Researcher: A lone histidine sits in the mostly helical site on our target, an Hpt domain-containing protein from Paracoccaceae. The target sequence is: MTARICDQMQLDALLSLGGRALSDQFVADLARCETHFIEALGVASTDKRQGLELARRALHELRGIALTVGATSLSRQCAKAEALCDLGHLQDVVEARAEILATCDALTKLIRDYPEGTSL

The starting binder, a nanobody, is: QVQLQESGGGLVQAGGSLRLSCAASGSDDDFLVWGWYRQAPGKEREFVAGIFGGRFTLYADSVKGRFTISRDNAKNTVYLQMNSLKPEDTAVYYCAVGDAGHIGKLLILTPEYAYWGQGTQVTVSS

In silico complex, binder last:
Amino acid sequence: MTARICDQMQLDALLSLGGRALSDQFVADLARCETHFIEALGVASTDKRQGLELARRALHELRGIALTVGATSLSRQCAKAEALCDLGHLQDVVEARAEILATCDALTKLIRDYPEGTSL
Amino acid sequence: QVQLQESGGGLVQAGGSLRLSCAASGSDDDFLVWGWYRQAPGKEREFVAGIFGGRFTLYADSVKGRFTISRDNAKNTVYLQMNSLKPEDTAVYYCAVGDAGHIGKLLILTPEYAYWGQGTQVTVSS
Repeated sequence: MTARICDQMQLDALLSLGGRALSDQFVADLARCETHFIEALGVASTDKRQGLELARRALHELRGIALTVGATSLSRQCAKAEALCDLGHLQDVVEARAEILATCDALTKLIRDYPEGTSL
Repeated sequence: QVQLQESGGGLVQAGGSLRLSCAASGSDDDFLVWGWYRQAPGKEREFVAGIFGGRFTLYADSVKGRFTISRDNAKNTVYLQMNSLKPEDTAVYYCAVGDAGHIGKLLILTPEYAYWGQGTQVTVSS
């Protein structure tokens, strides 16, 4: 059941109207935000304050995409990690990385494989 | 509570342009979803254009290539630039806003999930 990845009714409504162009935009933006999050944690290894601020921004944007497509698990993971960034809890953000990336990858695959985006 | 103020409607000849504005007050949520809808006399209200996630845009097929939706975050205002207007575009245009978790319901016109403006009349003469 895909309810843990996203709200299927919400995704259906968006992609039925927006088609392949919209699904490609979501996939591209998810990948960009994921890359920015990974890079931010790299920055945090030498500049904690700057790295956490960059991570918070990437997580905020990722949360916005997740809310838009009805990806409740990803949105909650991002919100929690955002709060940890605000608290300065770098190690906790680093420990959350694997789950966030796995959920983001699962969402990306689901959107990429959406029926209107898979055939001509 | 979110309040919406539309402006920019009016009378224009076919082929002309208008720019509608919708200013919001009472919310500073980064995750708001904005939409323009229209209702011609005797017709049901229909989706025209939407903007969400700060950069994602959607258009009804009837307006693609002629209308452009945009947002000015500093002014909490959304615009609808309407070019190459046709008599068929004559309608009352409504601005609507809701949170991202309800975008699917907003797109299928479930009005209890959004805040709506009062509407602005657009009339395109032949």

What holds them together?

Modeller: The structures and outcomes here all come from structure prediction, with no binding measured. Numbering runs sequentially along each chain, not by an antibody scheme. The binder's CDR1 loop meets that histidine, target His60. CDR2 lies against target Leu22, Phe26 and Ile65, and its Arg55 forms salt bridges with target Asp29 and Glu61. CDR3 covers target Gln10, Leu14 and Leu17. Each variant is compared with the parent, meaning the best design so far.

Researcher: How would you tag the I103Y variant: better, worse or tie?

Modeller: Worse, by prediction. In CDR3, Ile103 rests against target Gln10, Leu14 and Thr68. Tyrosine may be too bulky there, but the variant has no reliable pose in which to check. The parent stays.

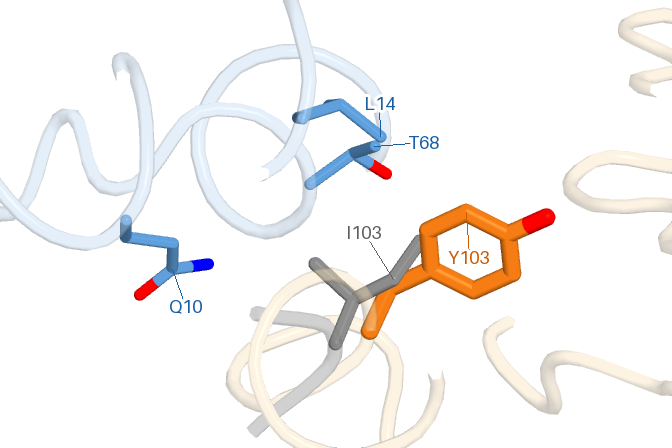
The I103Y swap beside target Gln10, Leu14 and Thr68, with the old side chain gray, the new one orange and target residues blue. In every panel, a dashed line is a polar contact in that particular model; the text goes by what most predictions agree on, which may be fewer bonds.

Researcher: Is complex formation favoured or disfavoured by F31I?

Modeller: Strongly disfavoured in the model. Phe31 in CDR1 lies across target His60, Arg63, Gly64 and Leu67. Glycine leaves a flat spot on a helix that plausibly suits a ring more than a branched chain, though the variant cannot be placed with confidence.

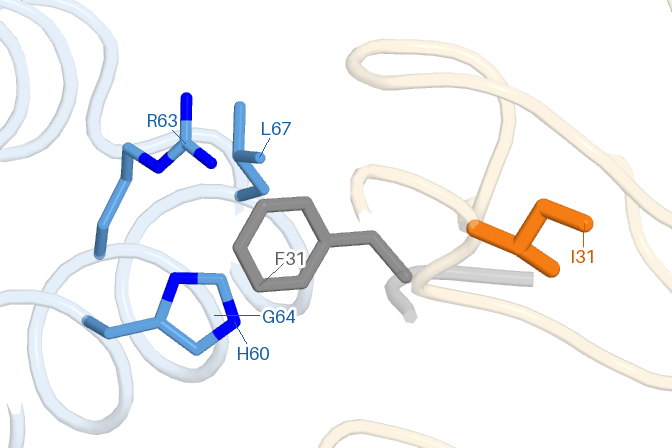
F31I beside target His60, Arg63, Gly64 and Leu67.

Researcher: Does D30Y/I103V/L107N improve binding?

Modeller: No, predicted binding is far worse. In the parent, Asp30 hydrogen-bonds to target His60, while Ile103 and Leu107 both touch target Leu14. Shrinking one hydrophobic side chain and making the other polar could weaken that patch, but with an uncertain pose and simultaneous swaps, none can be singled out.

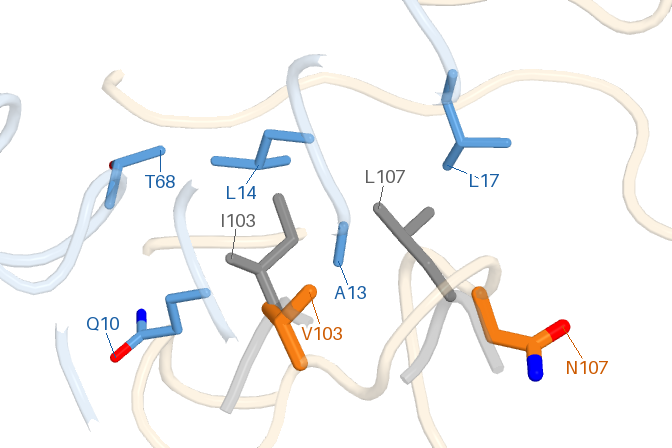
I103V and L107N beside target Gln10, Leu14, Leu17 and Thr68.

Researcher: Better, worse or tie for F52W/F56G/I103V?

Modeller: Worse, as computed. The parent's CDR2 rings, Phe52 and Phe56, flank target Phe26. This variant enlarges the first, removes the second and trims Ile103. Disrupted packing is a reasonable guess, although no dependable arrangement emerges.

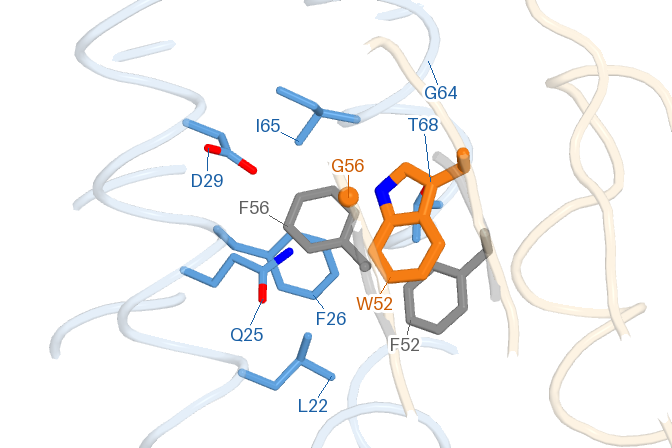
F52W and F56G beside target Leu22, Phe26, Asp29 and Ile65.

Researcher: Does F31G/F52Y favour or disfavour the complex?

Modeller: The prediction is that it disfavours it. Glycine removes the ring lying by target His60, and tyrosine adds a hydroxyl to the ring by target Leu14 and Phe26. Given F31I, I suspect the missing ring, but the docking is unsettled and the effects cannot be separated.

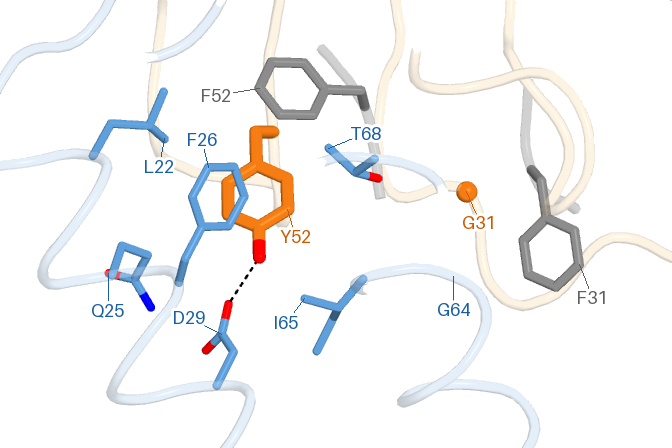
F52Y and F31G, with target Leu22, Phe26, Gly64 and Thr68.

Researcher: Does G101E/L107I improve binding?

Modeller: Yes, predicted binding improves, and this becomes the parent. In CDR3, Glu101 only grazes target Gln10 and Leu67, as glycine did. Ile107 keeps target Leu17 but gives up Leu14, and binder Arg55 gains a backbone hydrogen bond with target Gln25. These small shifts do not clearly explain the gain.

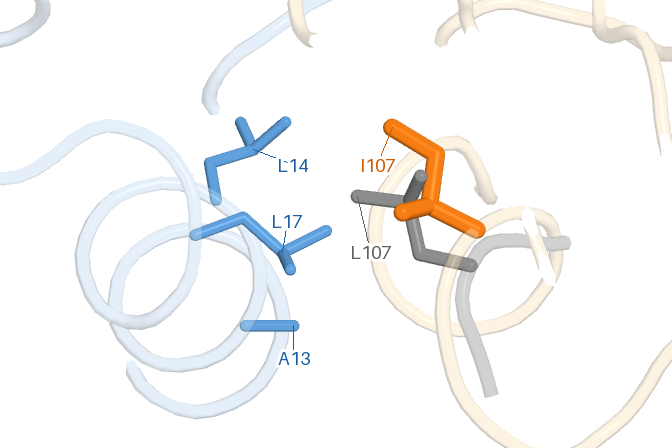
L107I beside target Ala13, Leu14 and Leu17.

Researcher: Which tag does F31M get?

Modeller: Far worse, in the prediction. Methionine makes no lasting contact where Phe31 spanned target His60, Arg63, Gly64 and Leu67, and binder Arg55 loses its bond to target Gln25. Being hydrophobic is apparently not enough here.

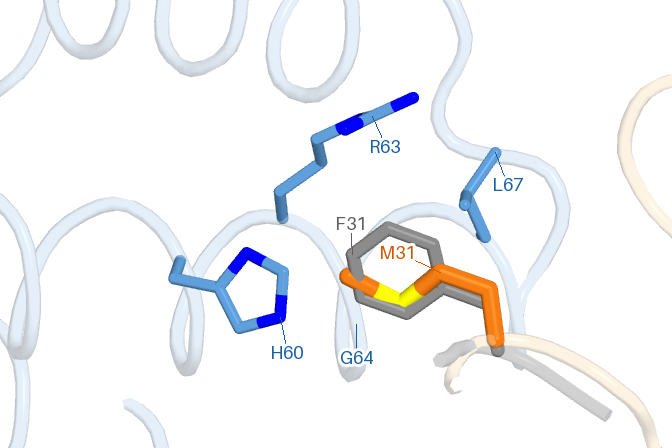
F31M beside target His60, Arg63, Gly64 and Leu67.

Researcher: Is complex formation favoured or disfavoured by F52Y/G53L/F56Y?

Modeller: Favoured in the model, so all three CDR2 swaps carry forward. Tyr56 retains most of the old ring's packing and adds a hydrogen bond to target Asp29. Leu53 reaches target Gly64 and Ile65, where glycine offered no side chain. Tyr52 holds target Leu14 and Thr68 but leaves Phe26. In the binder's framework, Lys64 gains a hydrogen bond to the backbone of target Leu17, while binder Arg55 loses its bond to target Gln25. Added packing and polar pairing may both contribute.

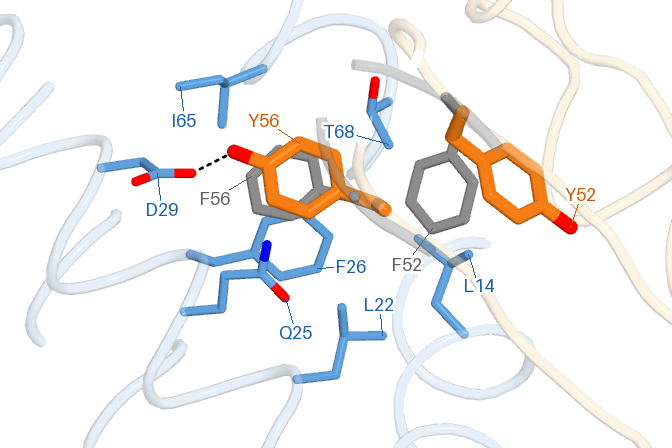
F56Y and F52Y beside target Leu14, Phe26, Asp29 and Thr68.

Researcher: Does G104P/K105R/I108L improve binding?

Modeller: Yes, it is predicted to, making this the parent. Binder Lys105 and Ile108 had no stable contacts. Now Arg105 forms a salt bridge with target Asp7 and leans on Met9, while Leu108 meets target Leu17. Binder Glu101 also pairs with target Arg63. Pro104 has no lasting contact, but proline restricts the backbone and may help arrange CDR3. The credit belongs to the set.

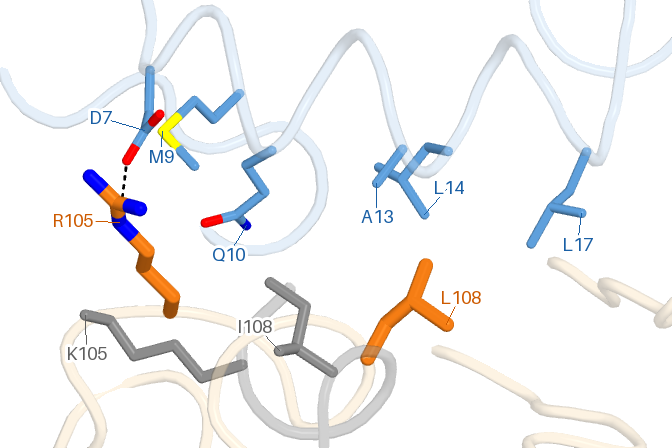
I108L and K105R beside target Asp7, Met9 and Leu17, with the old binder laid onto the new pose.

Researcher: Is A100L better, worse or a tie?

Modeller: Better, as computed, and it is kept. Ala100 in CDR3 touched target Leu67, and leucine extends to target Thr68 too, while binder Leu106 lets go of that threonine. The longer side chain probably fills the space against this helix more fully.

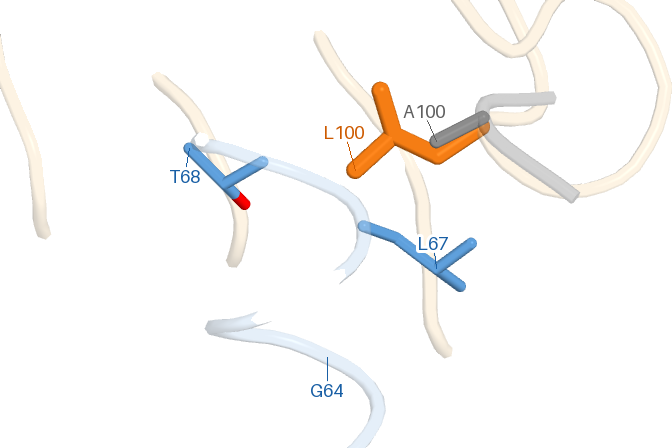
A100L beside target Gly64, Leu67 and Thr68.

Researcher: Is the complex favoured or disfavoured by F31Y/L106G?

Modeller: Favoured, by prediction, and both swaps join the parent. Tyr31 preserves the ring's contacts and adds hydrogen bonds to the side chain and backbone of target His60. Gly106 loses the backbone hydrogen bond that leucine made with target Gln10, and binder Glu101 settles against target Arg63. The hydroxyl is an attractive explanation, but this variant does not isolate it.

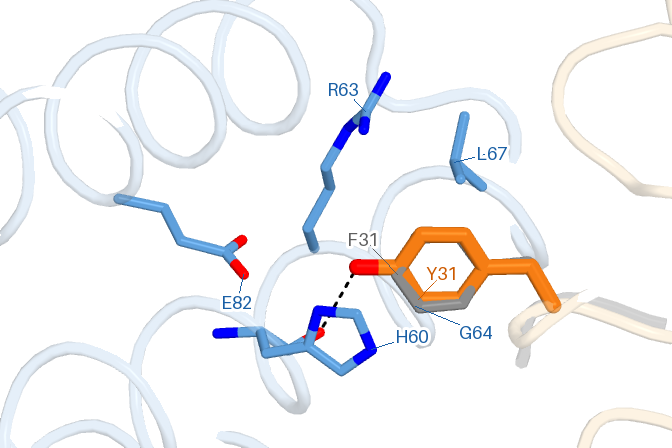
F31Y beside target His60, Arg63, Gly64 and Leu67.

Researcher: Does Y52R/L53R/L100I improve binding?

Modeller: No, expected binding is far worse. The parent's side chains cover target Leu14, Gly64, Leu67 and Thr68, all uncharged. Burying arginines there would probably be costly, and isoleucine changes the shape at binder position 100. With no trustworthy pose, that remains inference.

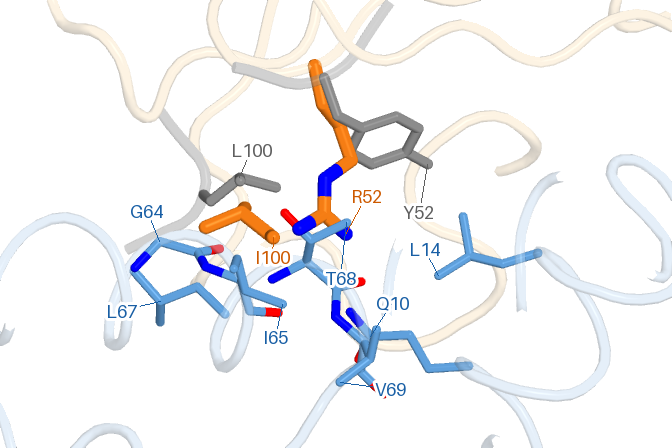
Y52R and L100I beside target Leu14, Leu67 and Thr68, with the variant laid onto the earlier design's pose.

Researcher: How would you tag L58Y/L109R?

Modeller: Far worse, in the model. Tyr58 in CDR2 still touches target Leu14 and Leu17. Arg109 in CDR3 gains a salt bridge with target Asp7 but loses leucine's contact with target Ala13. Elsewhere, binder Leu100, Glu101 and Arg105 lose packing against target Thr68, Arg63 and Met9, respectively. Those losses may outweigh the new charge pair, though they hardly explain so large a drop.

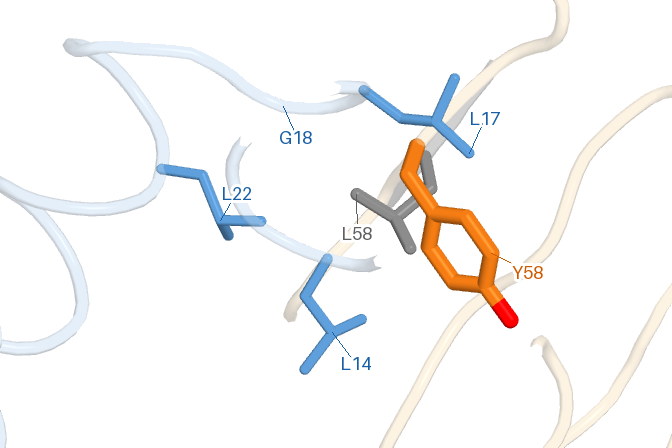
L58Y beside target Leu14, Leu17, Gly18 and Leu22.

Researcher: Does Y56I favour or disfavour complex formation?

Modeller: It is predicted to disfavour it strongly. Tyr56 spans target Leu22, Gln25, Phe26, Asp29 and Ile65, hydrogen-bonding to the aspartate. Isoleucine reaches only Phe26, and binder Leu108 also comes away from target Ala13 and Leu14. This patch seems to need a ring's breadth.

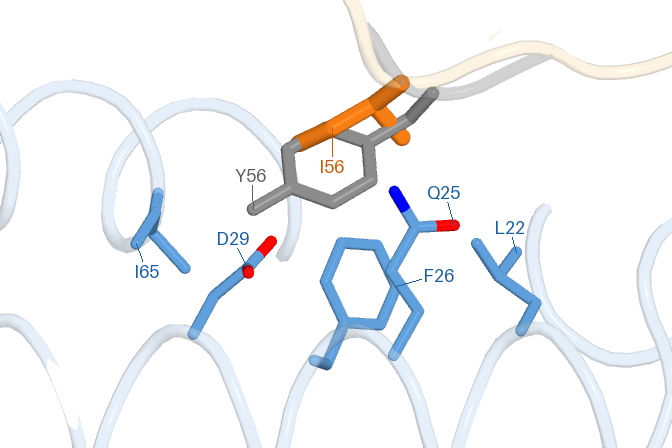
Y56I beside target Leu22, Gln25, Phe26, Asp29 and Ile65.

Researcher: Does Y31K improve binding?

Modeller: No, modelled binding is worse. Lys31 keeps a hydrogen bond to target His60 and lies along Gly64 and Leu67. It loses tyrosine's bond to the His60 backbone and its packing against target His60 and Arg63. A long chain with a polar tip appears to replace the ring only in part.

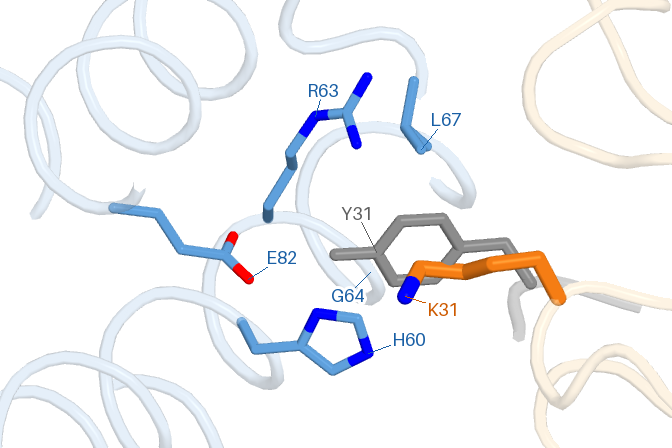
Y31K beside target His60, Arg63, Gly64 and Leu67.

Researcher: Better, worse or tie for Y31I?

Modeller: Far worse, by prediction. Isoleucine keeps none of tyrosine's hydrogen bonds or packing, and the binder's neighbouring Asp30 slips off target His60. This echoes F31I and suggests that the ring steadies this part of CDR1.

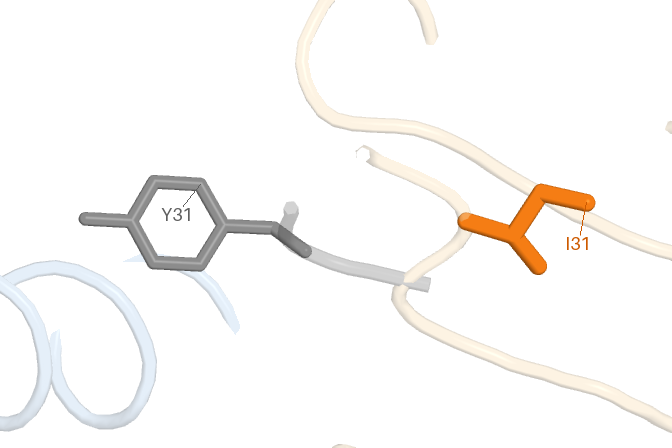
Y31I, with the old binder laid onto the new pose and no target residues drawn.

Researcher: Is complex formation favoured or disfavoured by Y56F/R105S/L109V?

Modeller: Heavily disfavoured, as computed. Phe56 packs as tyrosine did but cannot hydrogen-bond to target Asp29. Ser105 gives up the salt bridge with target Asp7 and the contact with Met9. Val109 leaves target Met9, Gln10 and Ala13, merely brushing Leu17. Any of these losses could matter.

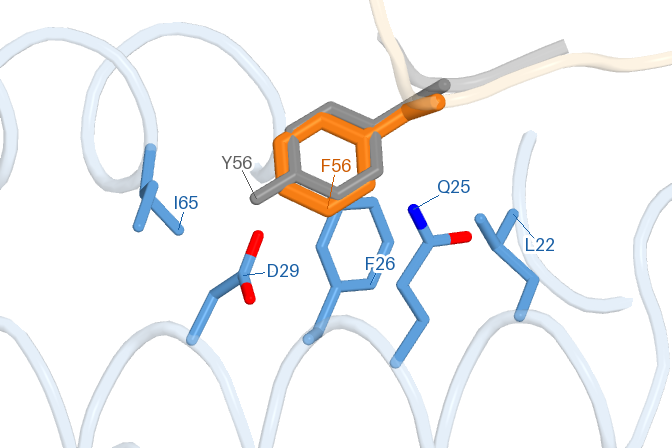
Y56F beside target Leu22, Gln25, Phe26, Asp29 and Ile65.

Researcher: Does Y56K/G106M/L109I improve binding?

Modeller: No, predicted binding is much worse. Lys56 forms a salt bridge with target Asp29, but binder Arg55 loses its own bridge to that residue. The lysine also sits near the like charge of target Arg32, and the ring's packing is gone. Met106 gains target Leu14 and Thr68, while Ile109 loses target Met9. Given Y56I, the missing ring is a likely contributor.

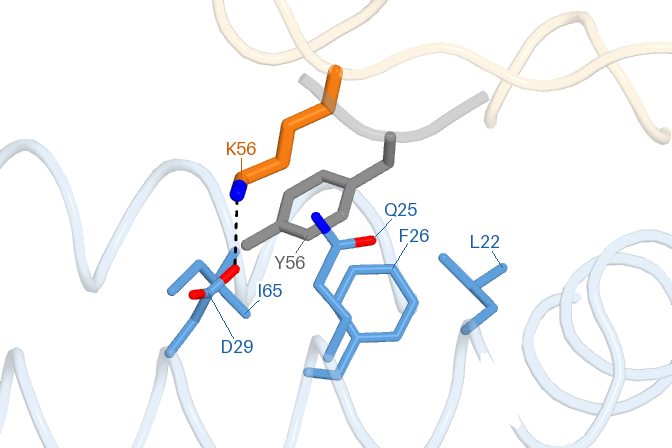
Y56K beside target Leu22, Gln25, Phe26, Asp29 and Ile65.

Researcher: Which design is best overall?

Modeller: The parent that emerges from F31Y/L106G. It is predicted to be far better than the start, with a confidently modelled interface, and carries F31Y/F52Y/G53L/F56Y/A100L/G101E/G104P/K105R/L106G/L107I/I108L.

Its sequence is: QVQLQESGGGLVQAGGSLRLSCAASGSDDDYLVWGWYRQAPGKEREFVAGIYLGRYTLYADSVKGRFTISRDNAKNTVYLQMNSLKPEDTAVYYCAVGDLEHIPRGILLTPEYAYWGQGTQVTVSS

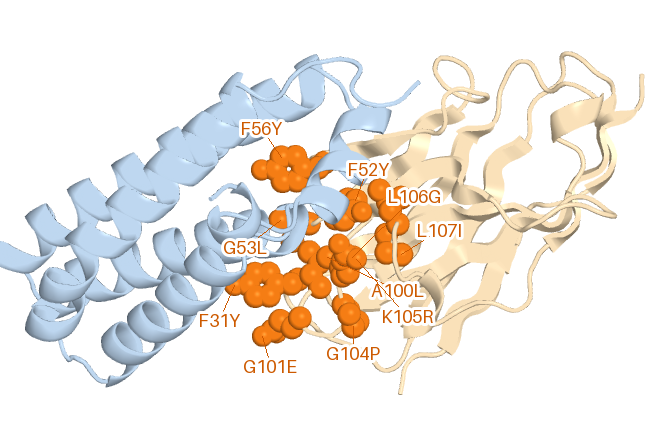
The whole final complex, with the target pale blue, the binder pale orange and side chains that differ from the start as orange spheres.

Researcher: What does this target want from a binder?

Modeller: The predictions favour aromatic rings at binder positions 31 and 56, where single swaps give the clearest evidence. Tyr31 lies over target Gly64 and hydrogen-bonds to His60, while Tyr56 covers the patch around target Phe26 and hydrogen-bonds to Asp29. Leucine is also preferred to alanine at binder position 100, against target Leu67 and Thr68.

With support only from combined swaps, they favour binder Tyr52 and leucines at 53, 58, 108 and 109 for packing along the helices, plus Glu101 and Arg105 opposite target Arg63 and Asp7. They argue against replacing the rings at 31 or 56 with aliphatic chains or lysine, against tyrosine at 103 in the starting design and, less directly, against arginines at 52 and 53. Variants that gain a salt bridge while giving up packing across the interface are predicted to fare poorly.